# A two-helix minibinder on a DUF721 domain

The surface this binder covers begins at the target's N-terminal tail, follows a largely nonpolar helix face and continues onto a neighbouring helical patch, with charged residues around the rim. The target is a DUF721 domain-containing protein from Acidobacteriota, and the binder is an 83-residue miniprotein that lays two helices against it. All structures and effects here come from computed predictions, with nothing measured.

The target sequence: MMKRAAAGLEKIVSDALGRTPATEAPLLAWPLACGTLVAQRTRPLECAQGVLRVEVPNAGWRAELETLAPQYVAIINRYVRETVRRIEFVVGRAKPE

The starting binder: PEKSRRSIRRKRRAIFLFQDLLKSFRRFLREFEELIEELEKELPPSDPRRARVIADLREEKEEAAKFFLDFLSHLLKRILSRR

In silico complex, binder last:
Amino acid sequence: MMKRAAAGLEKIVSDALGRTPATEAPLLAWPLACGTLVAQRTRPLECAQGVLRVEVPNAGWRAELETLAPQYVAIINRYVRETVRRIEFVVGRAKPE
Amino acid sequence: PEKSRRSIRRKRRAIFLFQDLLKSFRRFLREFEELIEELEKELPPSDPRRARVIADLREEKEEAAKFFLDFLSHLLKRILSRR
Repeated sequence: MMKRAAAGLEKIVSDALGRTPATEAPLLAWPLACGTLVAQRTRPLECAQGVLRVEVPNAGWRAELETLAPQYVAIINRYVRETVRRIEFVVGRAKPE
Repeated sequence: PEKSRRSIRRKRRAIFLFQDLLKSFRRFLREFEELIEELEKELPPSDPRRARVIADLREEKEEAAKFFLDFLSHLLKRILSRR
């Protein structure tokens, strides 16, 4: 009788991302995996051939997020149907001016 | 110009996705609340579990809604981003 609200909303997101091109859907799913704080400091750049590239602020951020990457991949793939194999973190040179 | 046209098409798709998700979100919340109200009518007023079951469902609804709104906020920021 009862259904979990989280499961219903996850299905809505997953269905919508299923209608999104495979080169874009993982970029949109990134904040679902990494959470708000990480999403605010990072920027997904592209996804090609199963590799999601994500820009990070510095080498320290890259090192920390690399240890979490398998968890991020697993979460992203719940929404994008096994599209992502791994994540590459790229230290950005963008100026915050 | 090909990169500019791709960027415009991406933003257009993101806007449609945002609108679709928002519509689905509103419908889901309305339907979930209706389910809770129906359960309240079915549970006997004297059932000692009644208040706990309903409170748990409303907490679940609130937590799921927060998760979804955070995602919509991120999507909107990407649509509006100049970067």

Each round makes a mutation in the best binder so far, called the parent, and compares the result with it.

## The start of the target's first helix

How does F28Y change affinity for the target? It probably lowers it. F28, in binder helix 1, lies against target A5, G8, L9 and I12. Tyrosine keeps these contacts and adds a hydrogen bond to the A5 backbone. But binder F25 and A64 lose contacts while binder F67 gains others, so in this parent the new bond may not repay the rearrangement.

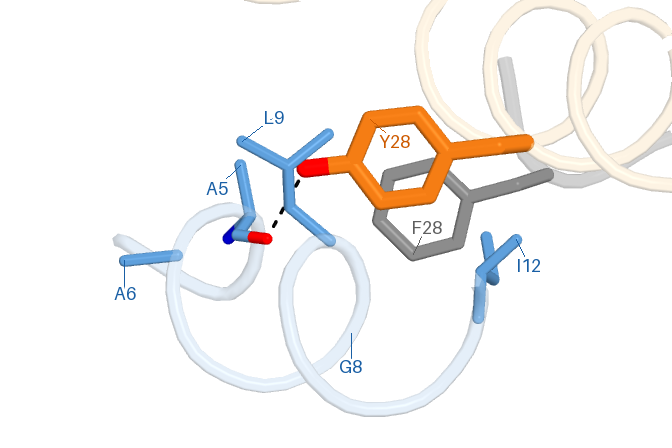
F28Y beside target A5, G8, L9 and I12, with the old side chain in gray, the new one in orange and target residues in blue. Here and below, any dashes link polar atoms that lie close in one sampled model; the text goes by what most predictions agree on, which may be fewer bonds.

What is the verdict on F28S? It is predicted to be strongly detrimental, and the binder can no longer be placed reliably. Serine is small and polar, so it presumably leaves bare the stretch from target A5 to I12 that the ring covers.

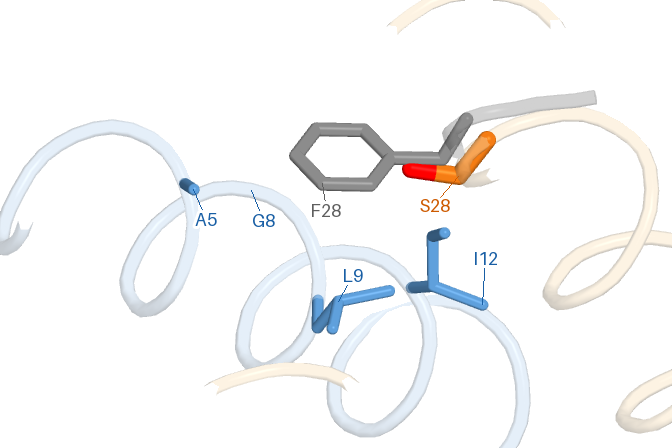
F28S with target A5, G8, L9 and I12.

Does E60M reduce the binder's affinity? Yes, predicted affinity falls sharply, and the binding mode becomes uncertain. E60, in binder helix 2, touches target R4 and A5 and hydrogen-bonds to the A5 backbone. A carboxylate suits the exposed backbone NH groups at the start of a helix, and methionine probably cannot fill that role.

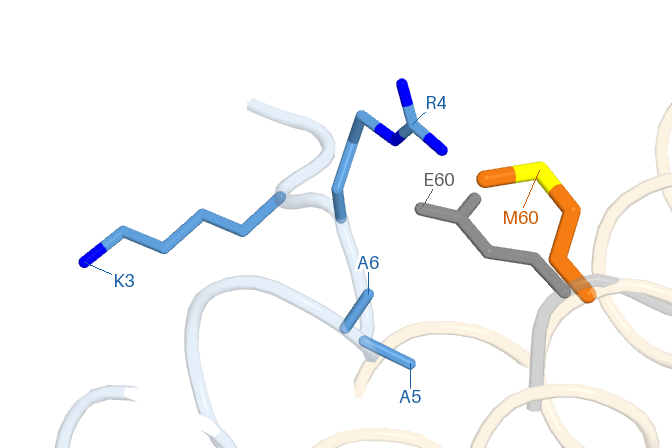
E60M laid onto the parent's pose, near target K3, R4, A5 and A6.

## The nonpolar middle of the interface

What does F71W do to affinity? It probably raises it. F71, in binder helix 2, rests on target V13 and L32. Tryptophan keeps both contacts and adds a hydrogen bond to the backbone of target L28. Its indole offers a broad nonpolar face together with an NH donor, which likely explains the gain. This variant becomes the parent.

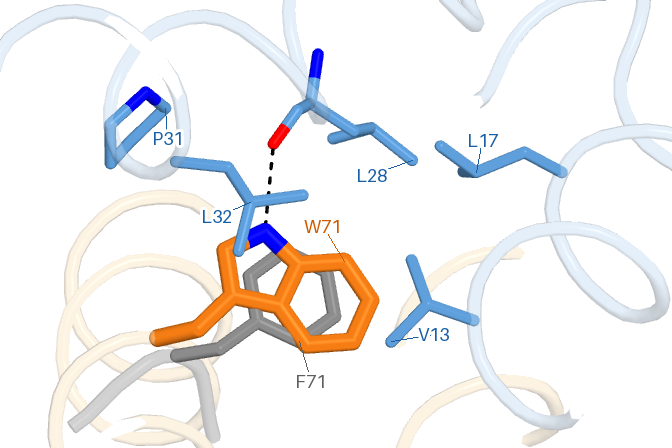
F71W among target V13, L28, P31 and L32.

How does F28Y fare with W71 in place? It is predicted to be beneficial. Tyrosine again keeps the ring's contacts and bonds to the backbone of target A5. This time binder F25 gains target I12 and V13, and binder F68 trades I12 for E10, while binder L17 slips off target A16.

The parents in the two attempts differ only at position 71, so tryptophan may seat the binder in a way that accommodates the hydroxyl. A mutation's value can depend on its background. Y28 joins W71 in the parent.

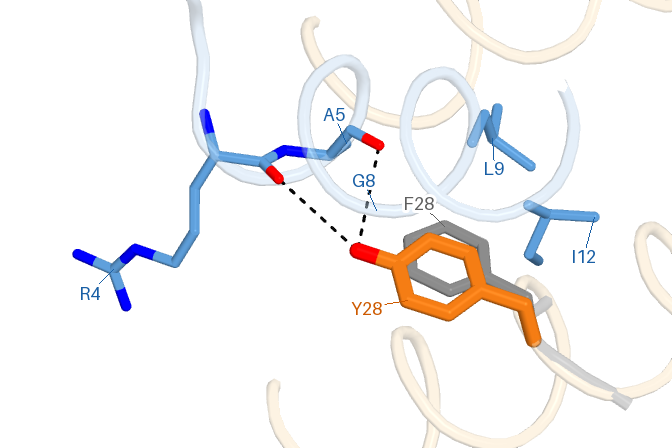
F28Y with target R4, A5, G8, L9 and I12.

Does F68D weaken binding? Yes, the prediction is far poorer, with no dependable arrangement of the two chains. F68, in binder helix 2, spans target L9, E10, V13 and L32. Aspartate removes that ring and would put a negative charge among nonpolar groups and near a glutamate, all plausible costs.

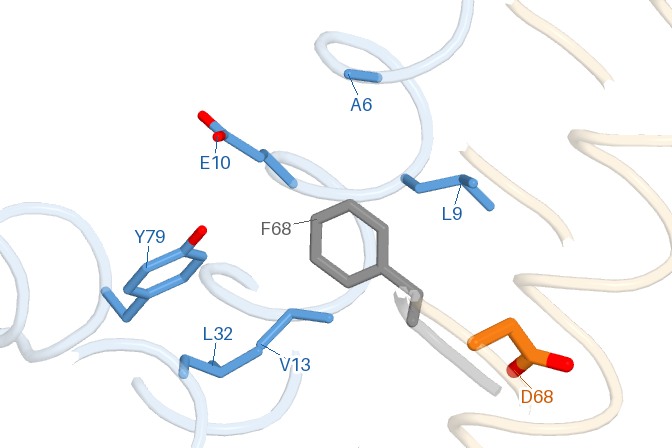
F68D laid onto the parent's pose, near target L9, E10, V13 and L32.

How does A65H affect affinity? It probably lowers it a great deal, and the modelled complex loses its well-defined fit. A65, in binder helix 2, only grazes target L9, so lost contact explains little. More likely, there is no room here for a bulky, polar ring.

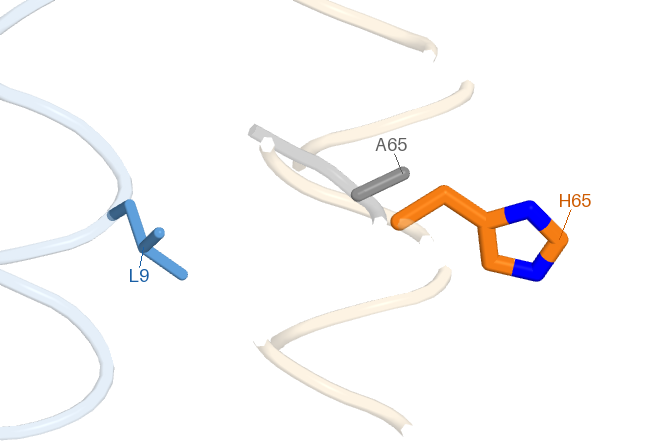
A65H next to target L9.

What is the verdict on L21F? It is expected to be very detrimental. L21, in binder helix 1, meets target I12 and A16, whereas phenylalanine meets I12 and V13. Binder F25 loses those same two residues and binder E60 loses target R4, though binder F68 reaches target Y79. The larger ring appears to intrude on a neighbour's space.

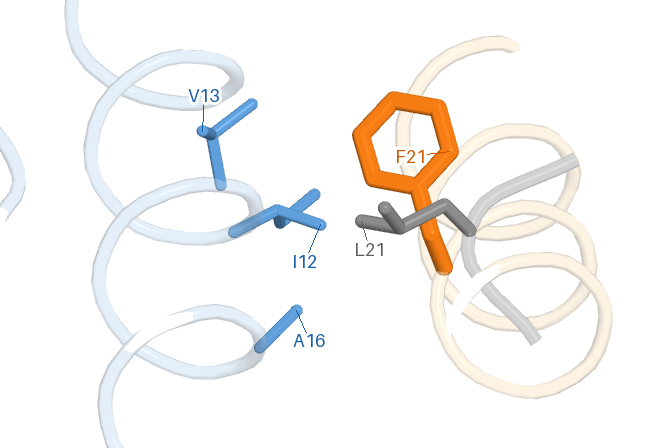
L21F with target I12, V13 and A16.

Does W71I reduce affinity? Yes, by a wide predicted margin. In this parent, W71 touches target V13, P31 and L32 and bonds to the L28 backbone. Isoleucine retains only L32. The binder shifts, forming some new contacts but pulling its Y28 and F32 away from target A5. Nonpolar character alone seems insufficient at a position that rewards a broad ring and a donor.

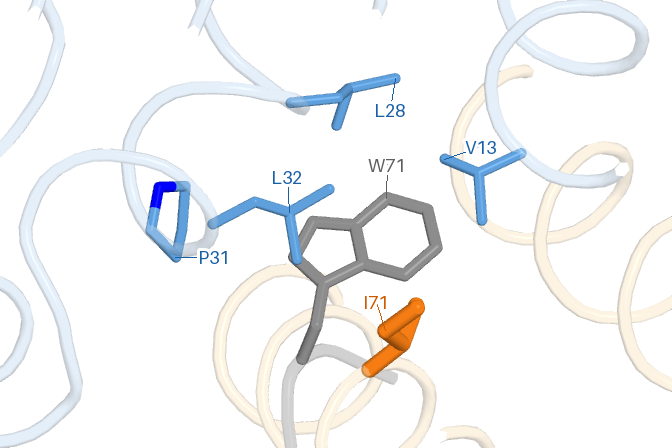
W71I with target V13, L28, P31 and L32.

## The target's N-terminal tail

How does L57Y change affinity? It probably raises it. L57, in binder helix 2, has no lasting contact with the target. Tyrosine reaches target M2, lying against it and hydrogen-bonding to its backbone. Binder F32 also picks up target K3, and binder L35 picks up M2. The longer side chain seems to help gather the tail against the binder, and Y57 is carried forward with Y28 and W71.

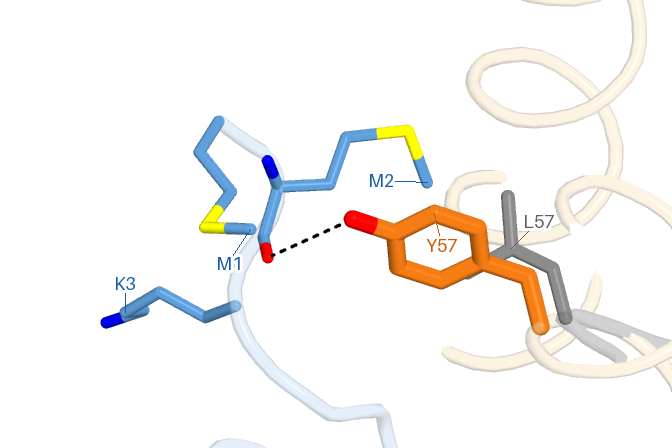
L57Y beside target M1, M2 and K3.

How should we judge F32I? The prediction is strongly unfavourable. F32, in binder helix 1, lies along target M2, K3, R4 and A5, while isoleucine holds none of them consistently. Binder L35 also loses M2, and binder F25 loses target I12 and V13. A flat ring probably gives the tail a platform that a shorter, branched side chain cannot.

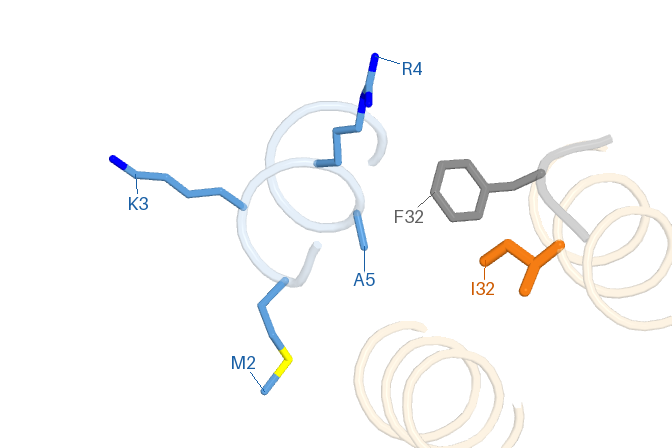
F32I with target M2, K3, R4 and A5.

## The rim and the edges of the core

Does D20F cost the binder affinity? No, predicted affinity stays about the same. D20, in binder helix 1, forms a salt bridge with target R19, which phenylalanine merely brushes. Exposed charge pairs often contribute little because water competes for them, and that may apply here. The parent keeps D20.

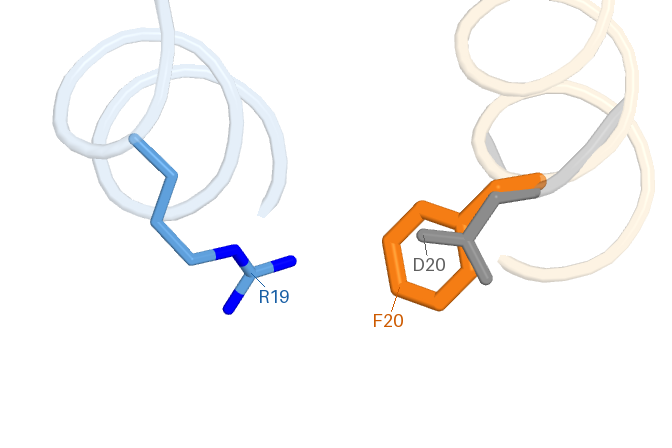
D20F next to target R19.

What does L39I do to affinity? It probably lowers it sharply. L39, in binder helix 1, makes only glancing contact with target M2, and isoleucine makes none that persists. That hardly explains so large a drop. Branching close to the backbone may disturb the binder's own packing, since its F25 and Y28 both lose target I12 as contacts rearrange.

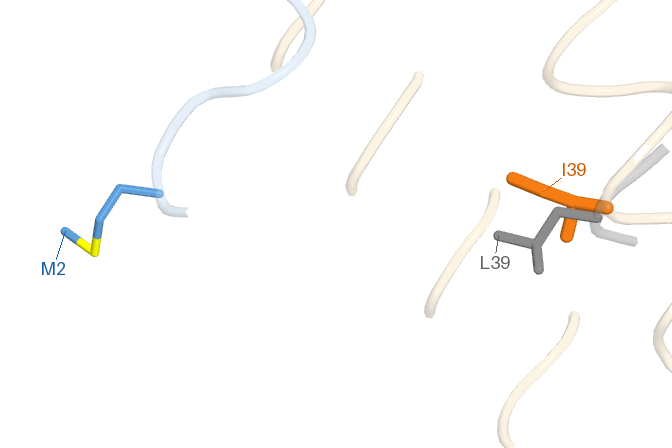
L39I near target M2.

What is the verdict on the reversion Y28F? It is predicted to be strongly detrimental. Phenylalanine still covers target A5, G8, L9 and I12, but the bond to the A5 backbone disappears. Binder E60 gains a bond to the backbone of target R4, yet binder F25 loses target I12 and V13, and binder F32 loses target K3. In both backgrounds containing W71, the hydroxyl appears to support the surrounding fit.

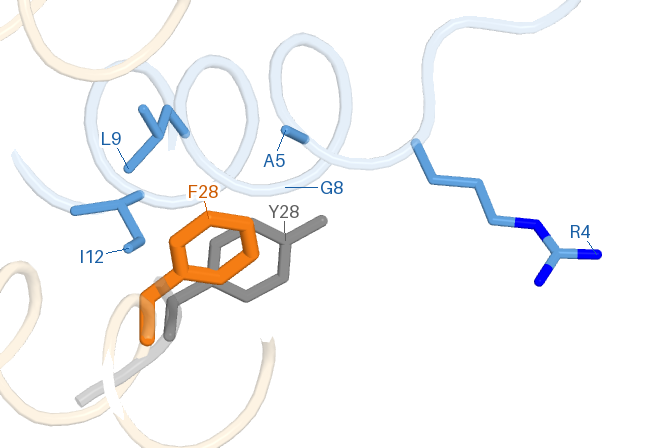
Y28F with target R4, A5, G8, L9 and I12.

Does H74Y weaken binding? Yes, predicted affinity drops steeply. H74, in binder helix 2, touches target P31 and A39, and tyrosine keeps only P31. Far away, binder Y28 loses its hydrogen bond, while binder F32 and L35 lose contacts with the tail. The longer ring may nudge the whole binder out of position.

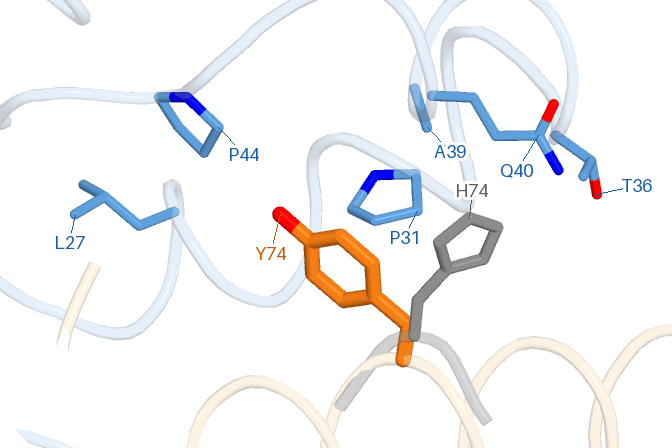
H74Y with target P31, T36, A39 and Q40.

How does F25Y change affinity? It probably lowers it greatly. F25, in binder helix 1, sits against target L9, I12 and V13, but tyrosine only skims L9 and I12. Binder F68 also loses target E10 and L32, and binder W71 loses target P31. The hydroxyl finds no bonding partner on the target, so it likely just disrupts a nonpolar pocket.

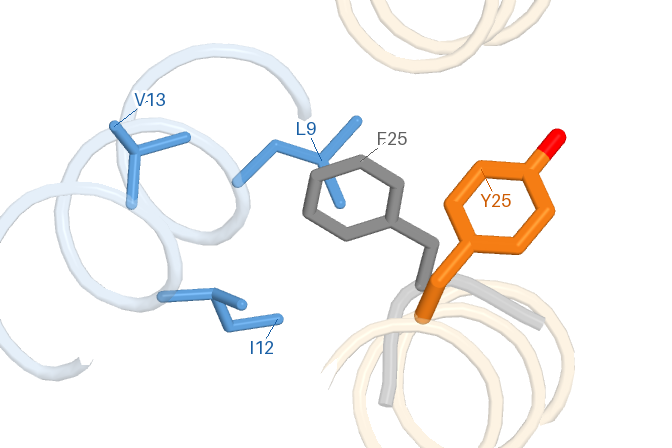
F25Y with target L9, I12 and V13.

How does A51I fare? It is predicted to be highly detrimental. Neither alanine nor isoleucine at this position in binder helix 2 makes sustained contact with the target, so the contacts offer no explanation. An effect on the binder's own fold is possible.

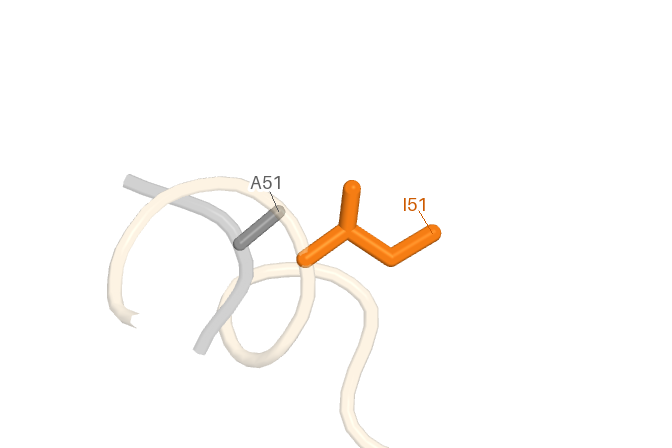
A51I, with no target residue close enough to be drawn.

## The whole interface

The best design combines F71W, F28Y and L57Y. It is predicted to bind far better than the starting binder, and its interface is modelled with confidence.

Its sequence: PEKSRRSIRRKRRAIFLFQDLLKSFRRYLREFEELIEELEKELPPSDPRRARVIADYREEKEEAAKFFLDWLSHLLKRILSRR

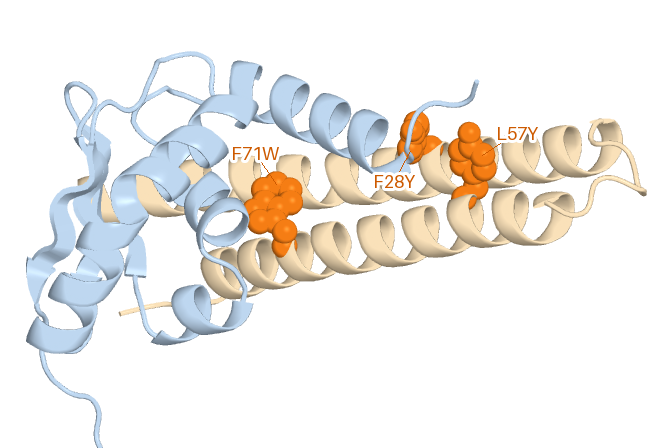
The final complex, with the target in pale blue, the binder in pale orange and side chains that differ from the start as orange spheres.

The predictions favour a nonpolar core over target L9, I12, V13 and L32, with leucine at binder position 21 and phenylalanine at 25 and 68. A further phenylalanine at 32 supports the target's tail, and histidine suits position 74 beside target P31 and A39.

Around that core, they favour side chains that hydrogen-bond to the target's backbone: W71 to target L28, Y57 to target M2, E60 to target A5 and A6, and Y28 to target A5. The tyrosine at 28 helps only in the tested backgrounds that contain W71. The salt bridge from binder D20 looks dispensable, while those from binder R10 and R13 to target E24 remain untested.

The predictions argue against giving up the rings at binder positions 28, 32, 68 and 71, replacing the carboxylate at 60 with a nonpolar group, or adding an unpartnered hydroxyl at 25. They also disfavour bulkier residues at 21, 65 and 74, and isoleucine at 39 or 51, even though those two positions have little or no contact with the target.